# Exploring a minibinder against a PARP-type domain-containing protein

Our target is a PARP-type domain-containing protein from a Candidatus Rokubacteria bacterium, or possibly one domain of it. The site spans a loop, strands and a neighboring helix.

Target sequence: MDEDVARQLIHQKLHEGRLPRSRAVDIWVAPGDGQVCDGCGTAIARKQQIVWGIATRDRTSLQFHEDCFQIWDAERLVLAPREPDGGKSPA

Our starting minibinder, 65 residues long: SNYYLFALSRRELRAAAREAAREYGDTPLGRELAAALRADDEDDYRYWLVKIYLNYGFKPFFARQ

The two are predicted to dock like this:
């Protein structure tokens, strides 16, 4: 998948609320096995890596190509104006 | 399939995170990782370790398969 196309899809999904904006936890990285990327919608091949995690606020399970994870993670920060309450005490 | 970050014990994961924080300590990602290690927040230093892997190709846990 062309990176520019993947970025446009991920950006649109974030705007439409189809991808969460909270940070991923329980992240792991492994070889792909045909899983569908939540970013670009194409399969994660055996020669590629899958990044899997759980979005903290939604408890939504996520799986991405490496590049798609990086795009989503960066774009969600732009669209998330600040961290949720209950994260940290102010200094 | 190989779950590289889950193939490490908790002790091995923390050790890899400490090694990465030392190697990348002059970068924003390394500073975040170091802060997460000081807080002893496993989800947080796992997150920053993955970011370092994705950005720099950090190799210790790959080299151990």
């Amino acid at each position: 998948m062309d990176e520019d196309v993947a970025r446009q899809l991920i950006h649109q999904k974030l705007h439409e609320g189809r991808l969460p904006r909270s940070r991923a936890v329980d992240i792991w990285v492994a070889p792909g096995d045909g899983q569908v990327c939540d970013g670009c919608g194409t399969a994660i091949a055996r020669k590629q890596q899958i990044v899997w995690g759980i979005a903290t606020r939604d408890r939504t399970s996520l799986q991405f190509h490496e590049d798609c994870f990086q795009i989503w993670d960066a774009e969600r920060l732009v669209l998330a104006p600040r961290e949720p309450d209950g994260g940290k005490s102010p200094a | 399939s190989n779950y590289y970050l889950f193939a490490l014990s908790r002790r091995e994961l923390r050790a890899a995170a400490r090694e990465a924080a030392r190697e990348y300590g002059d970068t924003p990602l390394g500073r975040e990782l170091a802060a997460a290690l000081r807080a002893d927040d496993e989800d947080d230093y796992r997150y920053w370790l993955v970011k370092i892997y994705l950005n720099y190709g950090f190799k210790p846990f790959f080299a151990r398969q």

The binder's N-terminal loop lies along target strand residues W28 to P31. Its third helix covers the target's hydrophobic I27, V29 and F69, amid charges from target R23, D26, E66 and D73. Every structure and outcome here is a prediction, with no binding measurement behind it.

We make each variant from the best design so far, which we call the working design.

## Y47K

We begin with Y47K in helix 3, where the tyrosine rests against target R23, I27 and D73 and hydrogen-bonds to D73. Predicted affinity falls sharply, and no reliable bound arrangement emerges. Lysine could complement the aspartate, so charge alone apparently cannot replace the ring's broad packing surface.

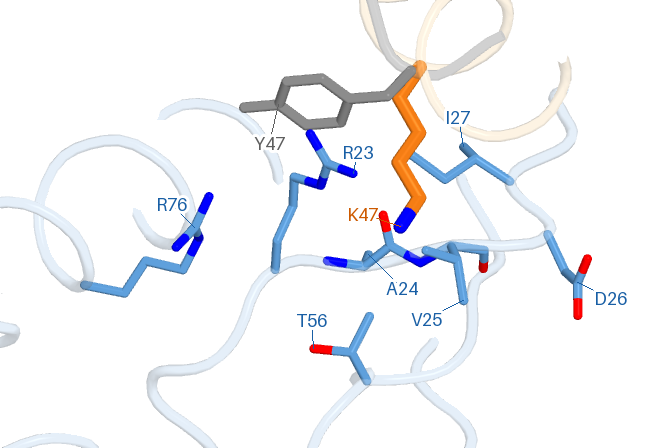
Y47K overlaid on the earlier pose, with the old side chain gray, the new one orange, and target residues including R23 and I27 blue. Each close-up shows one of several predicted models, with close polar atoms joined by dashes; some don't hold up in repeat predictions, and the text doesn't count them.

## Y3V

In the binder's loop, Y3V replaces a tyrosine lying against target W28 and A30. This variant is expected to be a weaker binder. Valine makes no lasting contact, probably for lack of reach, although binder V50 now meets target V29.

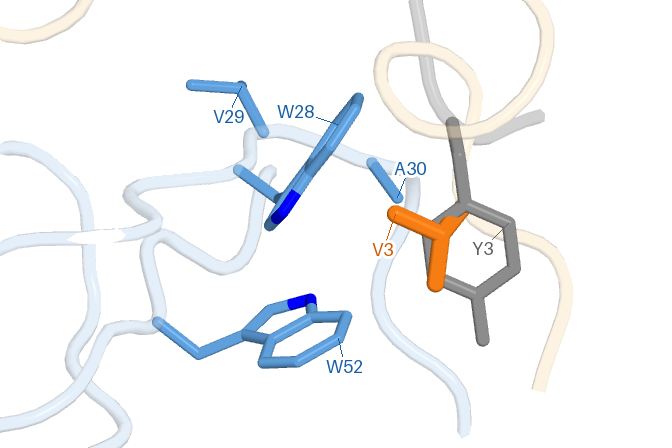
Y3V beside target W28, V29 and A30.

## W48Q

W48Q changes a helix 3 tryptophan that only grazes target R23. The substitution is predicted to be very damaging, leaving the binder's placement uncertain. So faint a contact cannot explain this; perhaps the tryptophan supports the binder's own fold.

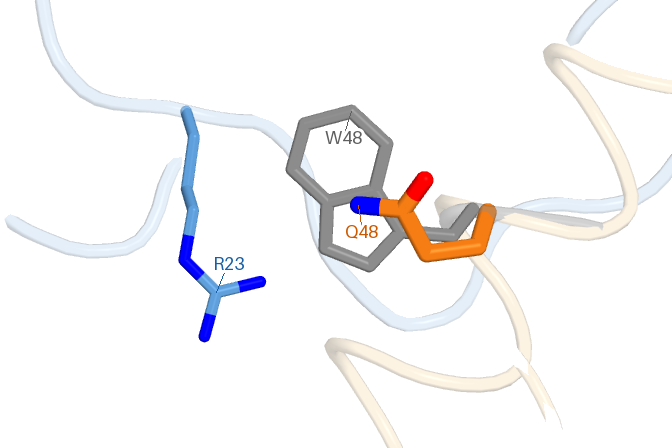
W48Q near target R23.

## Y4F and F6V

Now we combine Y4F and F6V. Binder Y4 touches target P31 and shares a backbone hydrogen bond with target V29, while binder F6 leans on target W28. The pair is predicted to be tolerated, with no real gain, so we keep the starting design.

Binder V6 contacts target W28 and A30, but F4 disengages and binder Y53 loses its hydrogen bond to target E66. Gains and losses may roughly cancel.

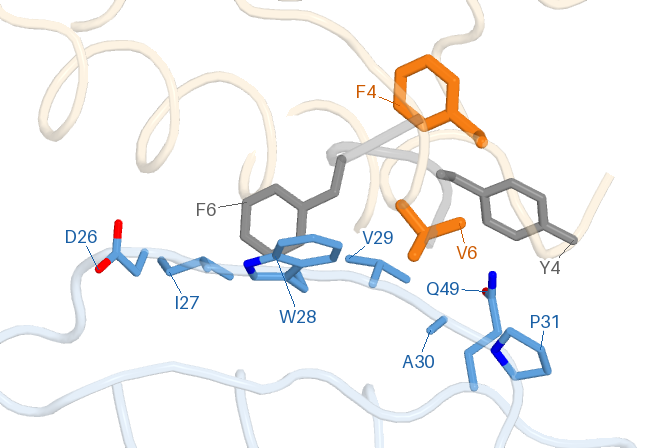
Y4F and F6V along target D26 to P31.

## K51D and L54W

Back in helix 3, we try K51D with L54W. The lysine forms a salt bridge with target D73 and a hydrogen bond with Q70; the leucine nestles against target E66, F69 and Q70. Predicted affinity drops steeply, and no convincing complex forms. Aspartate may repel target D73, or tryptophan may be too bulky; we cannot separate the effects.

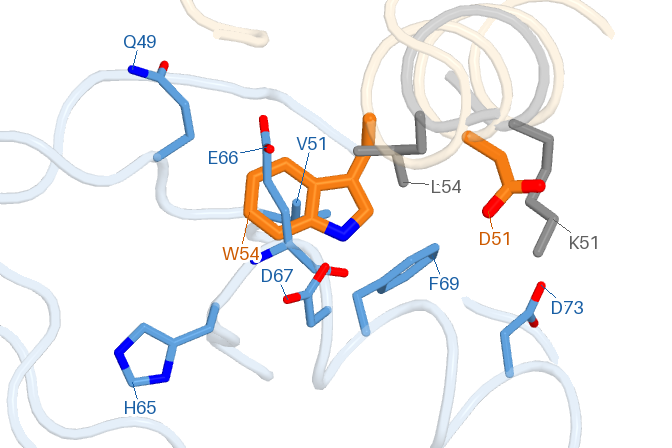
K51D and L54W overlaid on the earlier pose, near target E66, F69 and D73.

## F6R and A7G

F6R and A7G alter neighbors in the binder's loop. The phenylalanine touches target W28, while the alanine has no regular partner. Predicted affinity rises, and this becomes the working design.

Arginine stays against target W28, possibly gaining a cation–π interaction, and glycine may let the loop relax. Either could be responsible. Elsewhere, binder D44 settles against target R23, and binder Y53 switches its hydrogen bond from target E66 to Q49.

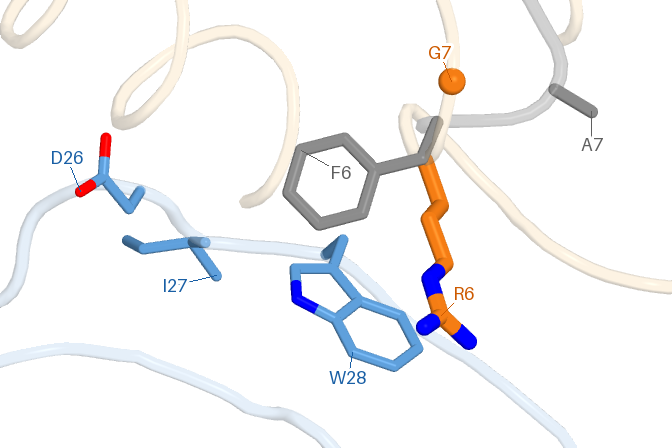
F6R and A7G beside target D26, I27 and W28.

## N2Q and L54T

N2Q changes an asparagine touching target P31, and L54T a leucine now seated against target V51, E66, F69 and Q70. The combination is predicted to be very harmful, and the binder has no dependable position. Shorter, more polar threonine may fill leucine's place poorly, though N2Q could contribute.

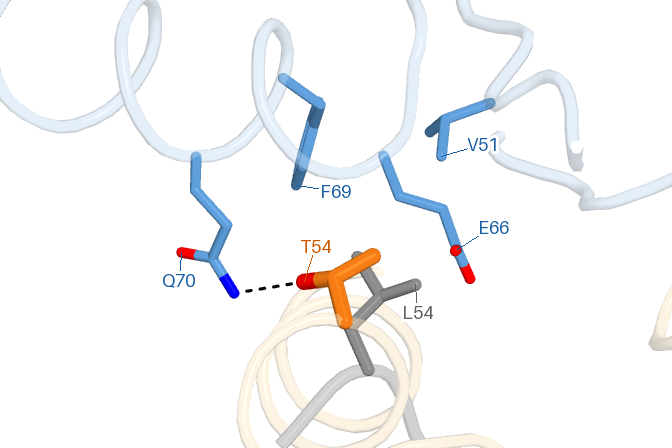
L54T among target V51, E66, F69 and Q70.

## L5A and D43L

Consider L5A with D43L. Binder L5 brushes target I27 and W28, while binder D43 touches target V25 and sits near another negative charge, target D26. This variant is expected to be a much weaker binder.

Alanine has no persistent contact, and the new leucine still meets target V25. Any relief from repulsion seems outweighed, perhaps by lost support for the loop.

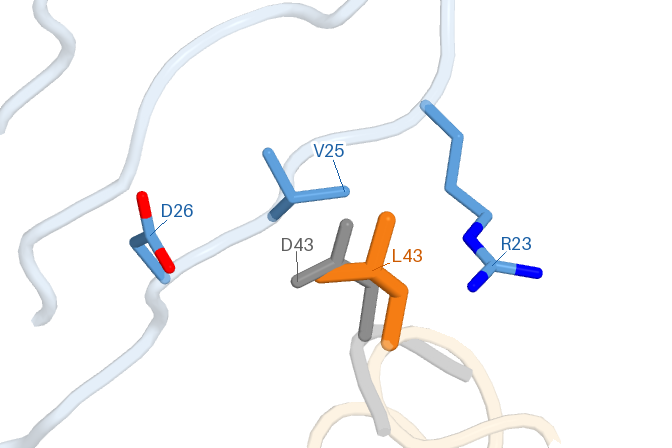
D43L near target R23, V25 and D26.

## R6A and R46K

R6A and R46K replace two arginines. The first lies on target W28; the second, in helix 3, rests against target D26 and I27 and hydrogen-bonds to the I27 backbone. Predicted affinity falls a long way.

Alanine still touches target W28, and lysine keeps the backbone bond but leaves target D26. Packing also disappears between binder Y3 and target W28, and between binder D44 and target R23. Either substitution might loosen the interface.

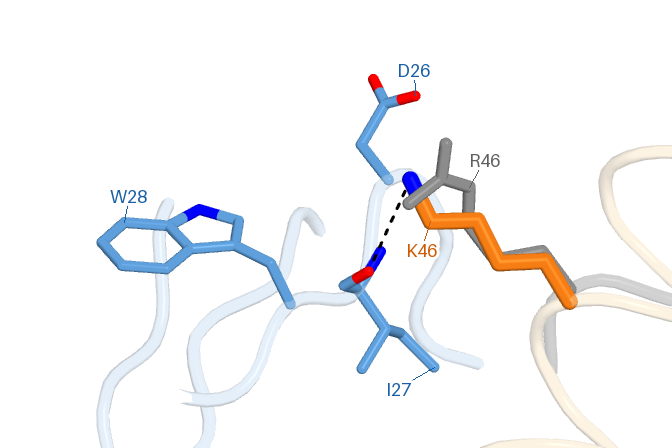
R46K, from the paired variant, beside target D26, I27 and W28.

## R46K

Here R46K alone replaces the arginine spanning target D26 and I27. It is predicted to be highly damaging. Lysine forms a salt bridge with target D26 but loses I27. Arginine's broad guanidinium group probably combines packing and hydrogen bonding in a way lysine cannot.

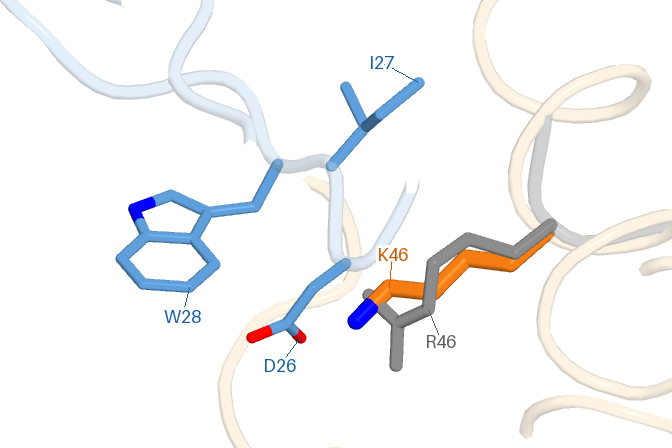
R46K alone, with target D26, I27 and W28.

## R6Q and R46K

Next, R6Q changes the arginine on target W28, while R46K again changes the one on target D26 and I27. We expect a far weaker binder. Glutamine retains the W28 contact, but lysine only skims its target neighbors. Given its effect alone, R46K could account for the loss.

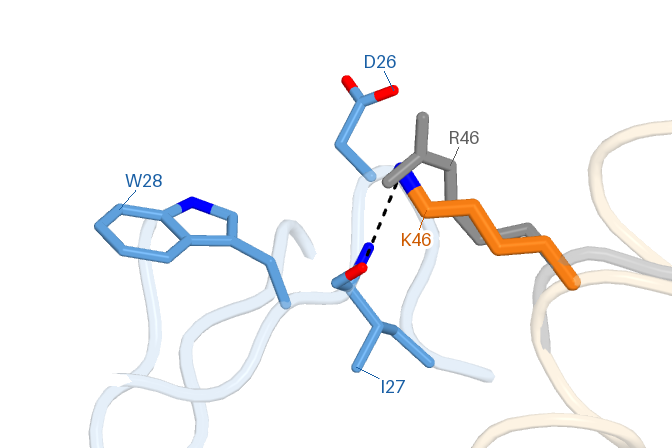
R46K, from the variant with R6Q, near target D26, I27 and W28.

## R46H and Y53P

R46H replaces that same helix 3 arginine, and Y53P a tyrosine that covers target V29 and hydrogen-bonds to target Q49. Together they are predicted to be severely harmful, with no trustworthy binding geometry. Histidine may be too short, and proline is likely to disrupt the helix.

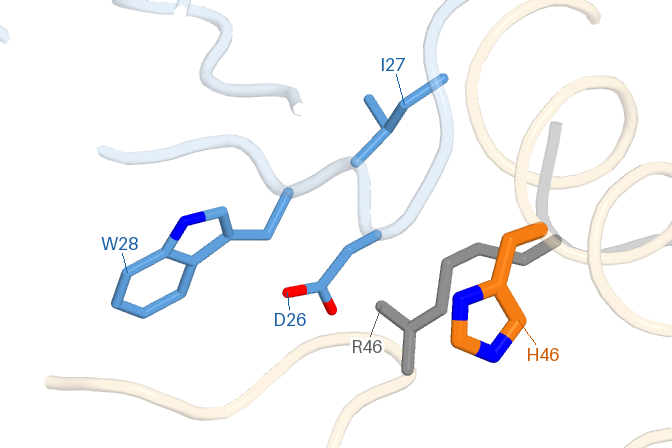
R46H beside target D26, I27 and W28.

## R6K and Y47R

R6K changes the arginine on target W28. With it comes Y47R, at the tyrosine touching target I27 and hydrogen-bonding to D73. The pair is predicted to be advantageous, and we carry both forward.

Binder K6 stays on target W28. Binder R47 preserves the packing and forms a salt bridge with target D73, plausibly outweighing the nearby positive charge of target R76. Binder N55 takes over from K51 in hydrogen-bonding to target Q70, while binder D44 loses its salt bridge to target R23.

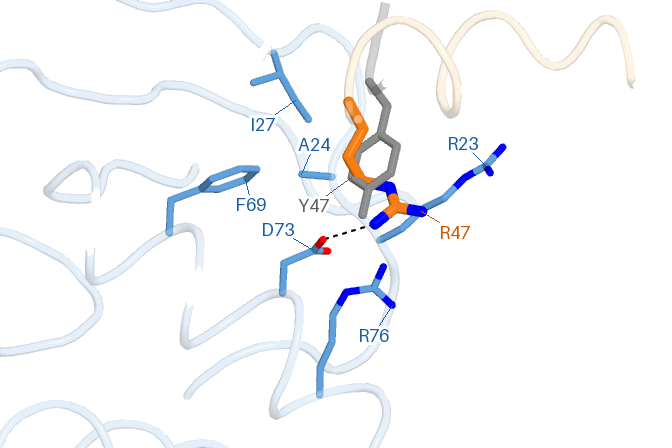
Y47R among target I27, F69, D73 and R76.

## R47Y

R47Y restores tyrosine in place of the arginine paired with target D73, keeping binder K6. Predicted affinity falls, so arginine stays.

Tyrosine again hydrogen-bonds to target D73, and binder D44 and K51 recover their earlier bonds as N55 loses its own. This reversal isolates a benefit from arginine, probably because it offers both charge and a flat packing surface.

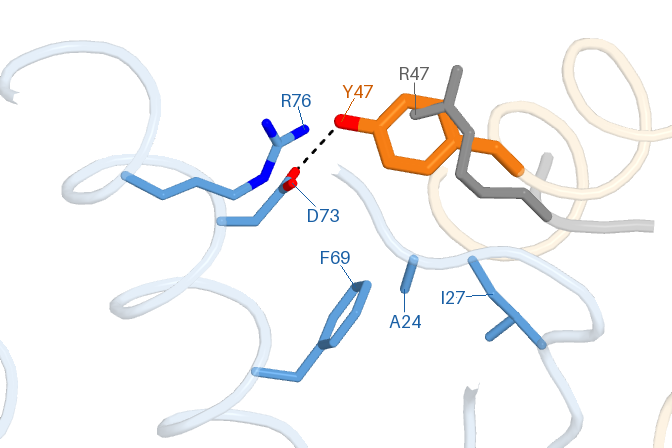
R47Y near target I27, D73 and R76.

## L5M

L5M exchanges a binder loop leucine that now rests on target W28. It is predicted to be strongly harmful. Methionine keeps that contact, while binder N2 loses target P31. These small differences hardly explain the drop; leucine's branched shape may help position the loop.

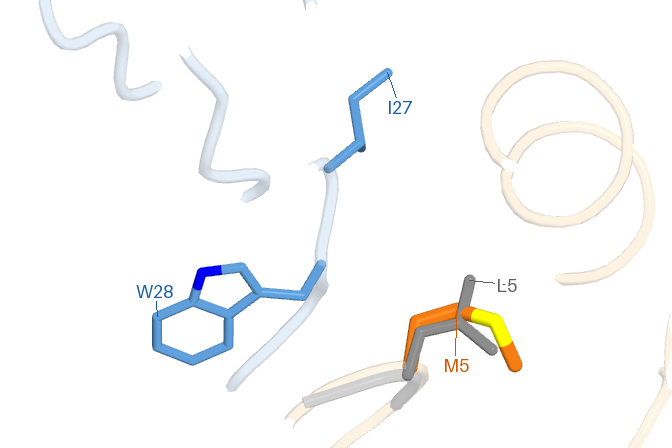
L5M beside target I27 and W28.

## N2R

N2R replaces the binder asparagine lying against target P31. This variant is expected to be a stronger binder and becomes the working design. Arginine only brushes target V29, A30 and P31, so the contacts leave the gain unexplained.

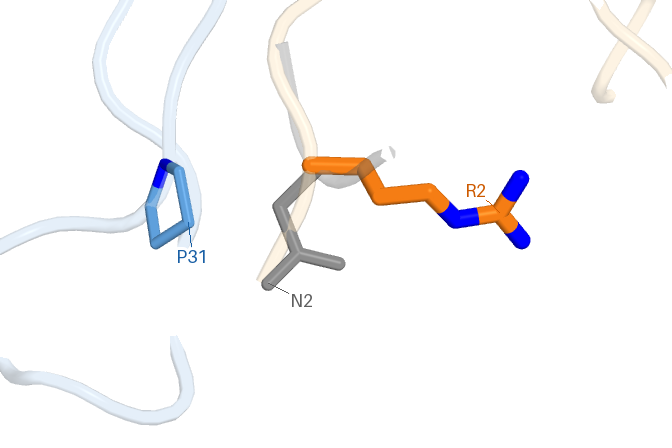
N2R near target P31.

## Y53T

Y53T removes the helix 3 ring that lies against target V29 and Q49, along with the hydroxyl that bonds to Q49. Predicted affinity plunges, and the binder cannot be placed reliably. Threonine also has a hydroxyl, but probably lacks the reach to serve both partners.

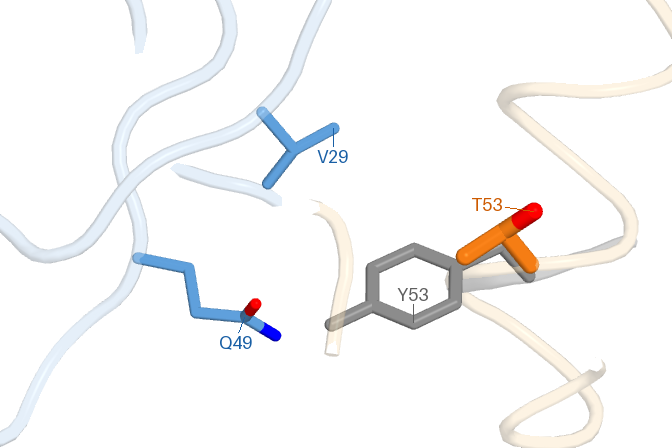
Y53T overlaid on the earlier pose, beside target V29 and Q49.

## D44E and L54A

D44E lengthens an aspartate that grazes target R23, while L54A shortens the leucine contacting target V29, V51, E66 and Q70. The pair is predicted to be very damaging, with no well-defined complex. Lost hydrophobic packing is a plausible cause, although neither substitution is tested alone.

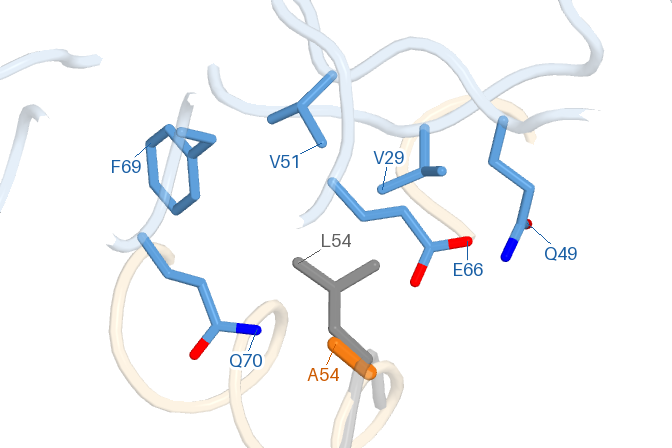
L54A overlaid on the earlier pose, among target V29, V51, E66 and Q70.

## The design with N2R, F6K, A7G and Y47R

Our best design carries these four substitutions and is expected to be a much stronger binder than the starting one.

Final sequence: SRYYLKGLSRRELRAAAREAAREYGDTPLGRELAAALRADDEDDYRRWLVKIYLNYGFKPFFARQ

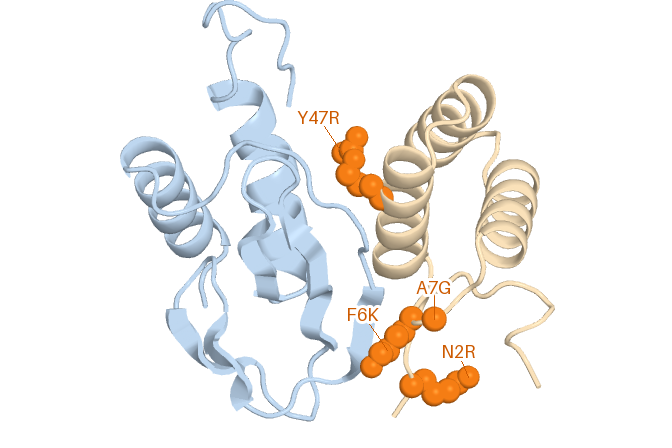
The final complex, with the target pale blue, the binder pale orange, and side chains that differ from the start as orange spheres.

## What this target wants from a binder

The predictions favor a helix that brings positive charge to the target's acidic residues while covering its hydrophobic ones. The clearest preferences are binder R46, against target D26 and the I27 backbone; binder R47, joining K51 at target D73; and binder Y53, spanning target V29 and Q49. Binder K51 and the medium-sized hydrophobic L54 also look valuable, though we only see them changed in pairs.

Along the target strand, the predictions favor an aromatic residue at binder position 3 and leucine at 5. Position 6 touches target W28 with every side chain tried, and ends as lysine beside G7. Binder R2 and W48 are favored for reasons their contacts do not reveal.

What should we avoid? The predictions argue against shrinking binder Y3, W48 or Y53 and, less directly, against a helix proline or an acid facing target D73. Even conservative substitutions deserve caution, since both L5M and R46K sharply lower predicted affinity.